The target is a response regulatory domain-containing protein from Candidatus Firestonebacteria, possibly a single domain of the full protein. The binder is a 114-residue nanobody, and both chains are numbered sequentially, without an antibody numbering scheme.

Target sequence: MKTILVVDDEENIRQLYSEAFKEEGYNVLLAATGTEGLEMASKNTVDLIILDIRLPDIDGLSVLEKLSRDNKKEVPPVILNSAYSGYENNSNVWLAEKYLIKSGDLEELKNTVKKIVERK

Starting nanobody: QVQLVESGGGLVQAGGSLRLSCAASGSILSDYGVGWYRQAPGKQRELVAAISRGDRTGYADSVKGRFTLSRDNAKNTVYLQMNSLKPEDTAVYYCNVRKDGDYWGQGTQVTVSS

The target site includes an acidic stretch from Asp8 to Glu11, a helical face bearing Asn12, Ile13, Gln15 and Leu16, and nearby Asp52 and Asn81. It extends over the segment from Gly104 to Lys110. All structures and outcomes here are computed predictions, not measurements. Each variant is built on the baseline, the best design up to that point.

## Variant 1: position 56

The first substitution is arginine 56 to tyrosine, in the binder's CDR2. The arginine forms salt bridges with target Asp8 and Asp52 and rests against Asn81 and Ser82. The variant is predicted to underperform the baseline by a wide margin and has no reliable pose. A neutral ring probably cannot replace a positive charge between two carboxylates.

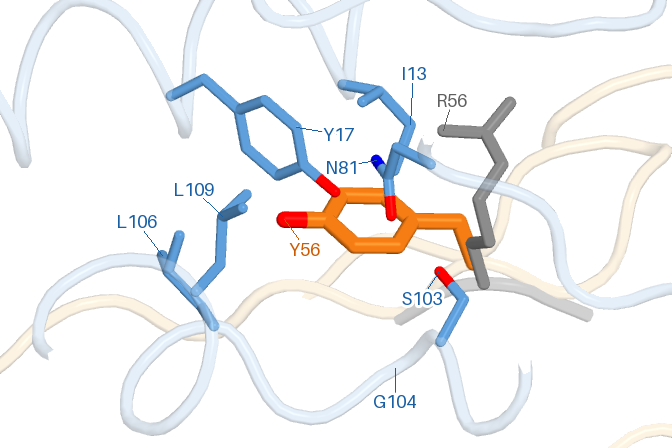
Arginine 56 to tyrosine, overlaid on the baseline pose near target Tyr17, Asn81 and Leu106, with the old side chain gray, the new one orange and target residues blue. Throughout, dashed lines are the polar contacts of just the one model drawn; the discussion ignores those that don't recur across predictions.

## Variant 2: position 52

Binder Ser52 in CDR2 lies against target Glu10 and Ile13. With serine 52 to threonine, predicted binding is much weaker, and no dependable complex emerges. Threonine keeps the hydroxyl, so its added methyl branch may be what this close contact cannot accommodate.

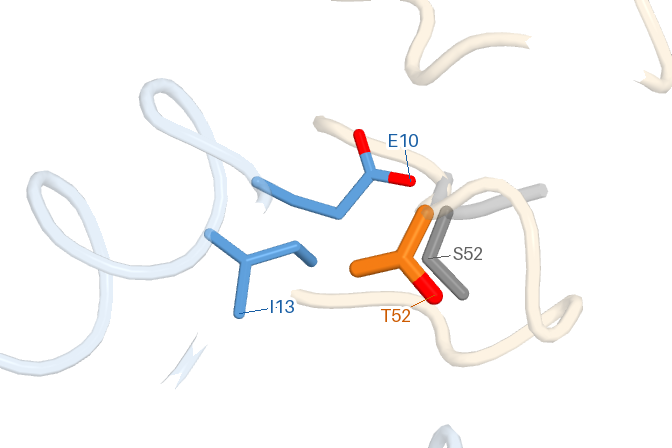
Serine 52 to threonine, overlaid on the baseline pose beside target Glu10 and Ile13.

## Variant 3: position 53

Binder Arg53 in CDR2 pairs with target Asp9 and Glu10, and its backbone hydrogen-bonds to Glu10. Changing arginine 53 to proline sharply diminishes predicted affinity and leaves the pose uncertain. Proline removes the backbone NH and restricts the chain, which may distort the loop.

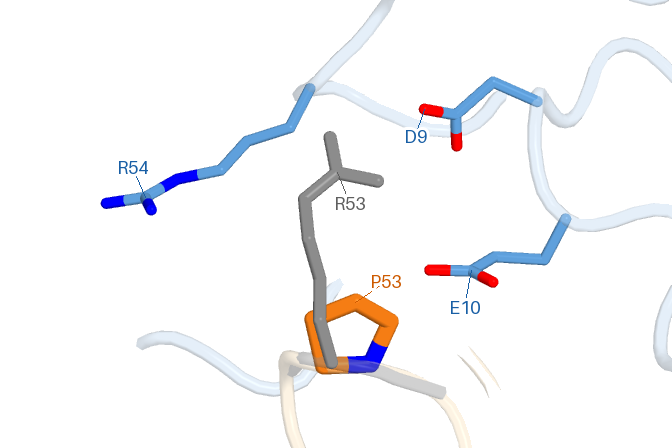
Arginine 53 to proline, overlaid on the baseline pose near target Asp9, Glu10 and Arg54.

## Variant 4: position 52

Serine 52 to leucine revisits the binder's contact with target Glu10 and Ile13. It greatly weakens the modelled interaction, and the nanobody cannot be placed with confidence. Although leucine is a natural partner for isoleucine, there seems to be too little room for it.

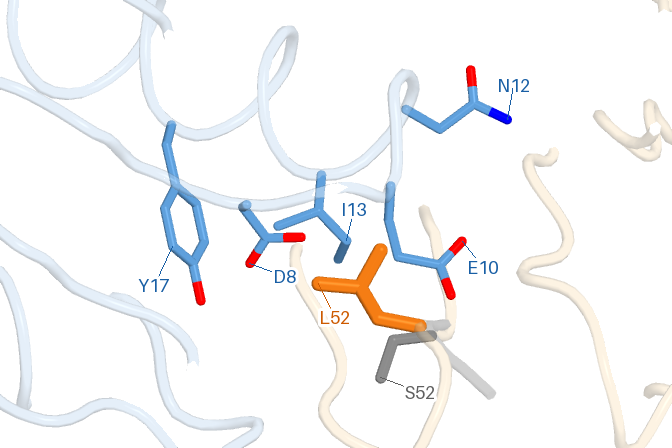
Serine 52 to leucine, overlaid on the baseline pose near target Asp8, Glu10 and Ile13.

## Variant 5: position 33

Binder Gly33 in CDR1 hydrogen-bonds to target Glu10 through its backbone. For glycine 33 to serine, the predicted effect is essentially neutral.

The serine packs against Glu10 in place of that bond. Binder Arg56 gains a salt bridge to Glu10 and a hydrogen bond to Tyr17, but binder Tyr37 and Leu47 lose their packing on Asn12, and binder Asp61 nears the like-charged Glu24. These changes may cancel, and glycine is retained.

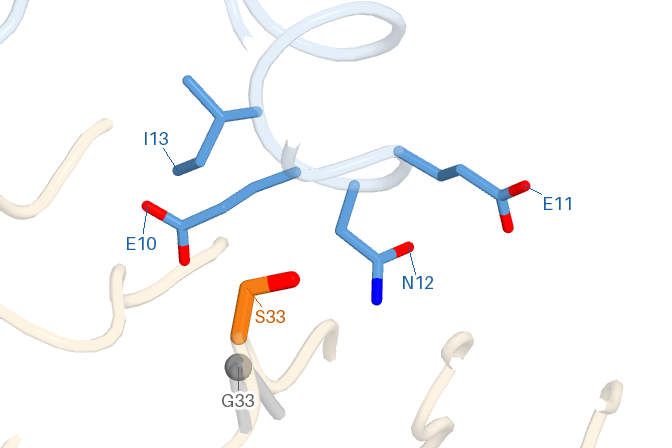
Glycine 33 to serine, with target Glu10, Glu11, Asn12 and Ile13.

## Variant 6: position 35

Glycine 35 to leucine alters a binder CDR1 residue that only grazes target Asn12. The result is predicted to be a far looser binder, with no settled pose. The absence of a side chain here may be what leaves space for Asn12.

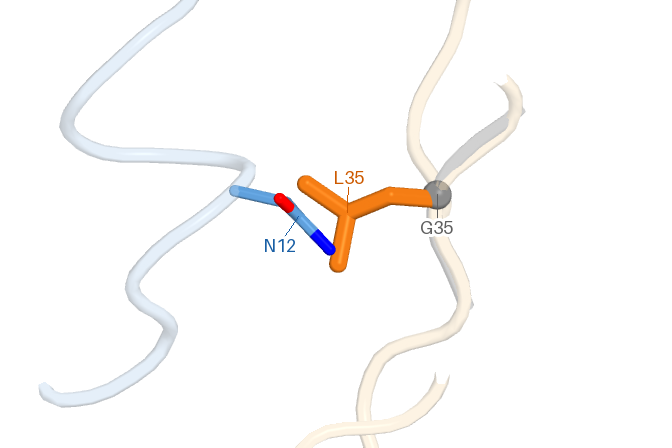
Glycine 35 to leucine, overlaid on the baseline pose beside target Asn12.

## Variant 7: position 96

Binder Asn96 in CDR3 hydrogen-bonds to target Asn12. The variant with asparagine 96 to threonine falls far below the baseline in predicted binding and yields no trustworthy complex. Threonine is also polar, but its shorter, branched side chain may not reach the same partner.

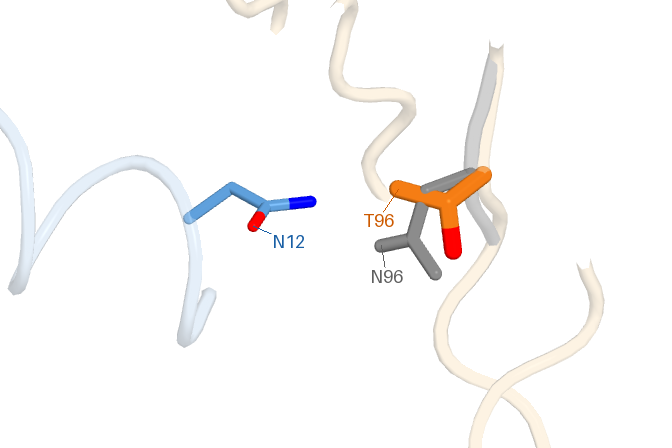
Asparagine 96 to threonine, overlaid on the baseline pose beside target Asn12.

## Variant 8: position 35

Glycine 35 to tyrosine puts an aromatic ring where the binder just brushes target Asn12. This variant is expected to bind much more weakly, and its placement is unresolved. As with leucine, crowding is the likely cause.

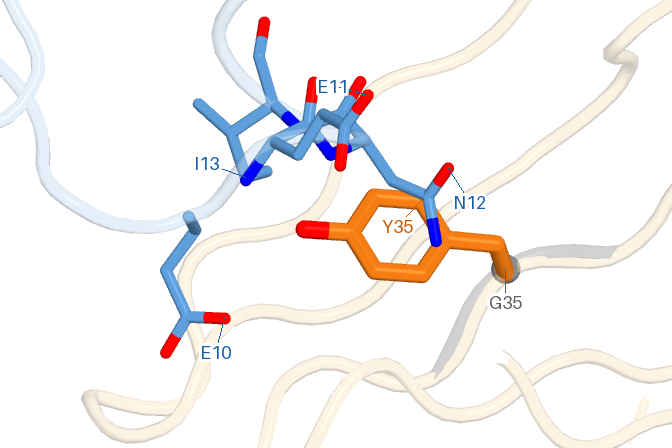
Glycine 35 to tyrosine, overlaid on the baseline pose near target Glu10, Glu11, Asn12 and Ile13.

## Variant 9: position 58

Binder Gly58 in CDR2 lightly touches target Leu16 and Leu106. Glycine 58 to valine lowers predicted affinity steeply, leaving no reliable pose. Despite the hydrophobic neighbours, valine may be too bulky, or its branch may strain a backbone suited to glycine.

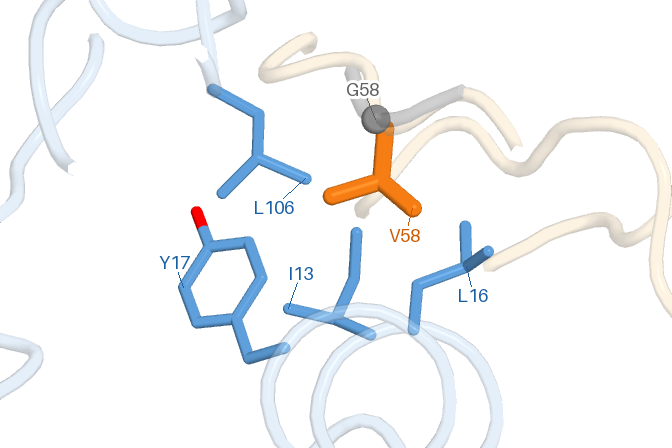
Glycine 58 to valine, overlaid on the baseline pose near target Ile13, Leu16, Tyr17 and Leu106.

## Variant 10: position 56

Arginine 56 to proline replaces the binder residue that bridges target Asp8 and Asp52. The computed interaction is severely weakened, and the pose is doubtful. Both substitutions here remove the long cationic side chain, suggesting that it anchors the loop; proline may also bend the backbone.

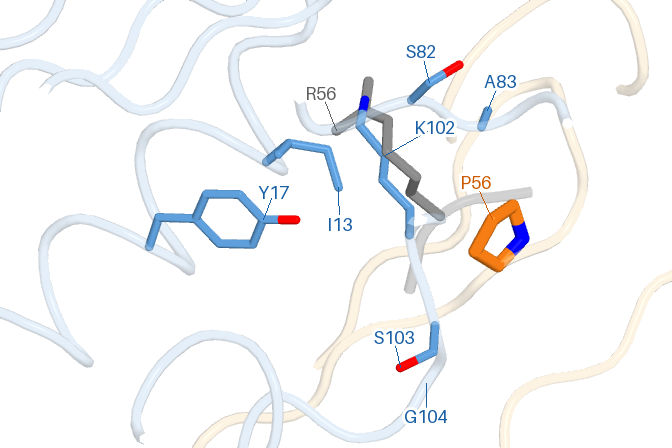
Arginine 56 to proline, with target Ile13, Tyr17, Ser82 and Gly104.

## Variant 11: position 35

Glycine 35 to asparagine offers an amide where the binder has only marginal contact with target Asn12. The prediction is much worse, with no convincing bound arrangement. Aliphatic, aromatic and polar replacements all fare alike, which points to size more than chemistry.

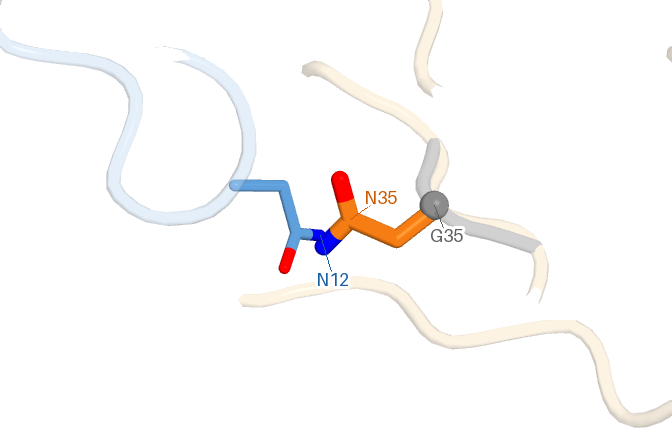
Glycine 35 to asparagine, overlaid on the baseline pose beside target Asn12.

## Variant 12: position 57

Binder Thr57 in CDR2 skims target Gly104, Asp105 and Leu106. Threonine 57 to serine gives a binder predicted to be about as tight as the baseline. The serine makes a backbone-to-backbone hydrogen bond with Gly104, a contact that should not need threonine's methyl group. With no clear gain, threonine stays.

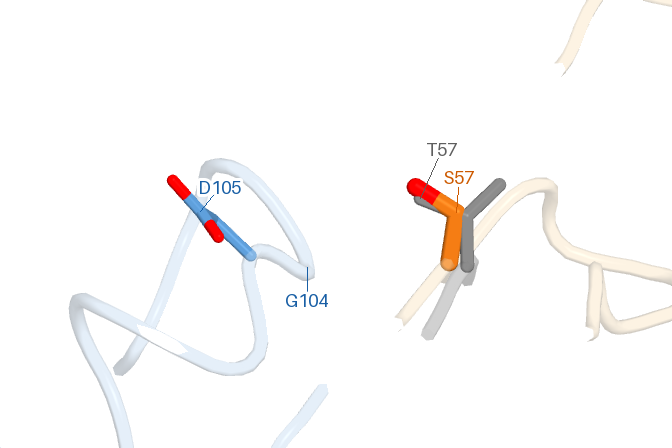
Threonine 57 to serine, with target Gly104 and Asp105.

## Variant 13: position 53

Arginine 53 to asparagine replaces the binder residue that forms salt bridges with target Asp9 and Glu10 and a backbone hydrogen bond to Glu10. The variant is predicted to outbind the baseline and takes its place.

Asn53 has no persistent target contact in this model, so its contacts do not explain the gain. The salt bridges appear dispensable, which suggests that proline's penalty arises from its backbone constraints.

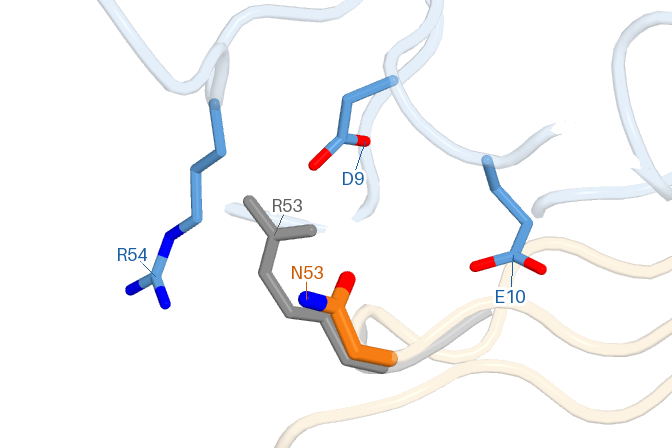
Arginine 53 to asparagine, with target Asp9, Glu10 and Arg54.

## Variant 14: position 52

Serine 52 to asparagine is tested on the Asn53 baseline, where the binder's serine still sits against target Glu10 and Ile13. Modelled binding is far weaker, and no pose is well supported. Every larger residue tried here is penalized, polar or not, consistent with a tight fit.

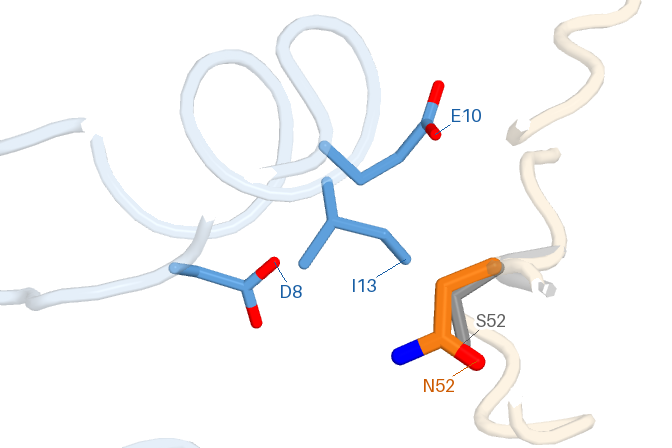
Serine 52 to asparagine, overlaid on the baseline pose near target Asp8, Glu10 and Ile13.

## Variant 15: position 99

In the current baseline, binder Lys99 in CDR3 forms a salt bridge with target Asp9. Lysine 99 to asparagine greatly reduces expected affinity and leaves the complex ill-defined. The shorter, neutral side chain cannot make that ion pair, which may matter more now that position 53 is uncharged.

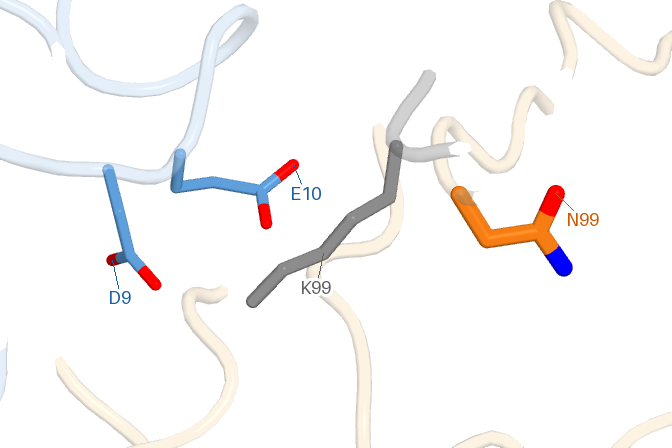
Lysine 99 to asparagine, overlaid on the baseline pose near target Asp9 and Glu10.

## Variant 16: position 50

Binder Ala50 in CDR2 presses against target Asn12. Alanine 50 to serine weakens the predicted interaction drastically, with no credible pose. The added hydroxyl may be buried without a partner, or may disturb the hydrogen bonds around Asn12.

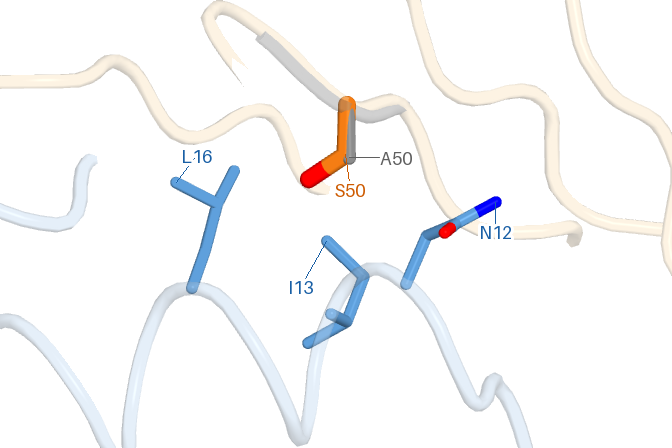
Alanine 50 to serine, overlaid on the baseline pose near target Asn12, Ile13 and Leu16.

## Variant 17: position 51

Isoleucine 51 to arginine changes a binder CDR2 residue in glancing contact with target Ile13. The computed outcome is far worse, and the binding geometry is uncertain. So slight a contact explains little. This isoleucine usually points into a nanobody's core, where a charge could unsettle CDR2.

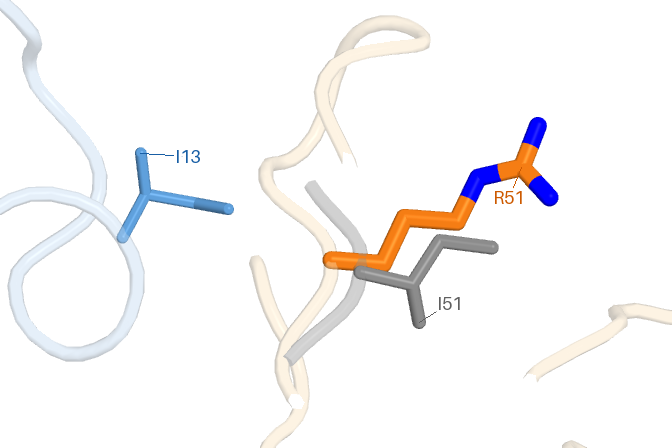
Isoleucine 51 to arginine, overlaid on the baseline pose beside target Ile13.

## Variant 18: position 98

Binder Arg98 in CDR3 packs against target Glu11, forms a salt bridge with it and hydrogen-bonds to Gln15. Arginine 98 to lysine gives a binder predicted to be tighter than the baseline, and it is carried forward with Asn53.

The lysine lies against Glu11 and Asn12 without either polar bond. Elsewhere, binder Arg56 gains a salt bridge to Asp9, while binder Tyr37 loses a hydrogen bond to Gln15. The slimmer side chain may let the nanobody settle more favorably against the acidic stretch.

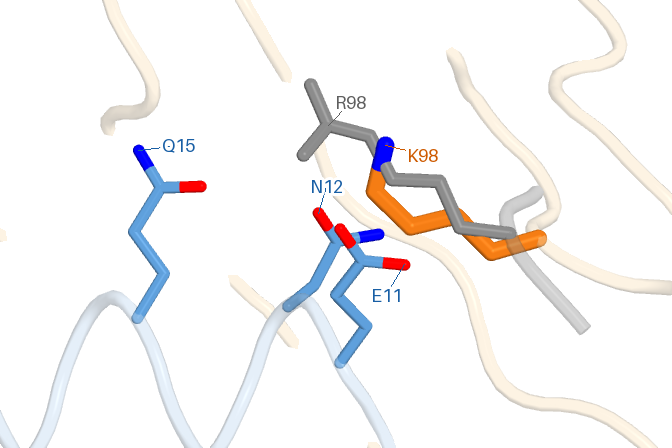
Arginine 98 to lysine, with target Glu11, Asn12 and Gln15.

## Variant 19: position 59

Binder Tyr59 in CDR2 makes faint contact with target Leu16 and Leu106. The variant with tyrosine 59 to leucine is predicted to outperform the baseline, and the substitution is kept.

Leucine touches the same two residues just as lightly. Binder Leu47 loses its packing on Asn12, and binder Asp61 approaches the like-charged Glu24. None of this accounts for the improvement.

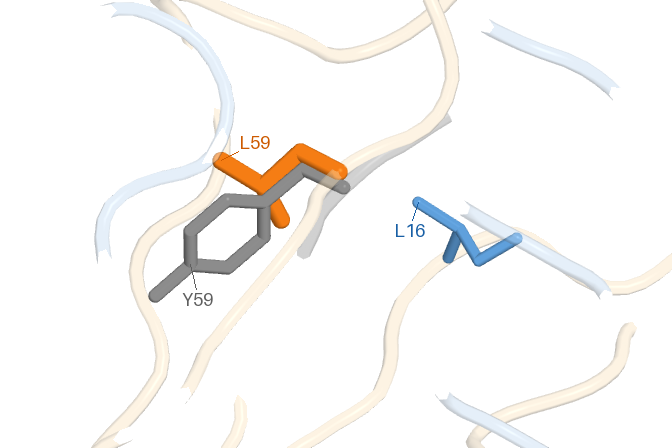
Tyrosine 59 to leucine, with target Leu16.

## The resulting design

The best design combines arginine 53 to asparagine, arginine 98 to lysine and tyrosine 59 to leucine. It is predicted to bind far better than the starting nanobody, although its interface is modelled with only moderate confidence.

Final sequence: QVQLVESGGGLVQAGGSLRLSCAASGSILSDYGVGWYRQAPGKQRELVAAISNGDRTGLADSVKGRFTLSRDNAKNTVYLQMNSLKPEDTAVYYCNVKKDGDYWGQGTQVTVSS

In this complex, binder Asn53 does make a backbone hydrogen bond to target Glu10, and binder Thr57 makes backbone hydrogen bonds with Gly104 and Leu106.

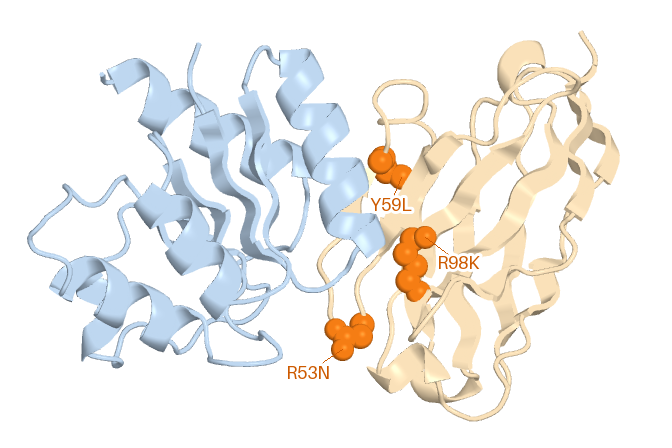
The whole final complex, with the target pale blue, the binder pale orange and the side chains that differ from the start as orange spheres.

## What the predictions favor

Against the target's acidic residues, the predictions favor well-placed positive charge. Binder Arg56 ends up pairing with Asp8, Asp9 and Asp52, and neutral replacements for it or for Lys99 are costly. Salt bridges are not uniformly useful, however: asparagine is preferred to arginine at binder position 53, as is lysine at 98.

Around target Asn12 and Ile13, the models favor small binder residues, namely Gly35, Ala50, Ser52 and Gly58, with Asn96 hydrogen-bonding to Asn12. Isoleucine is favored over arginine at 51 and leucine over tyrosine at 59, while serine is tolerated at 33 and 57. Framework residues Tyr37, Leu47, Asp61 and Lys64 also contact the target but remain untested.

The changes to avoid are added bulk or polarity at the small positions, proline at 53 or 56, a shorter side chain at 96, and loss of charge at 56 or 99.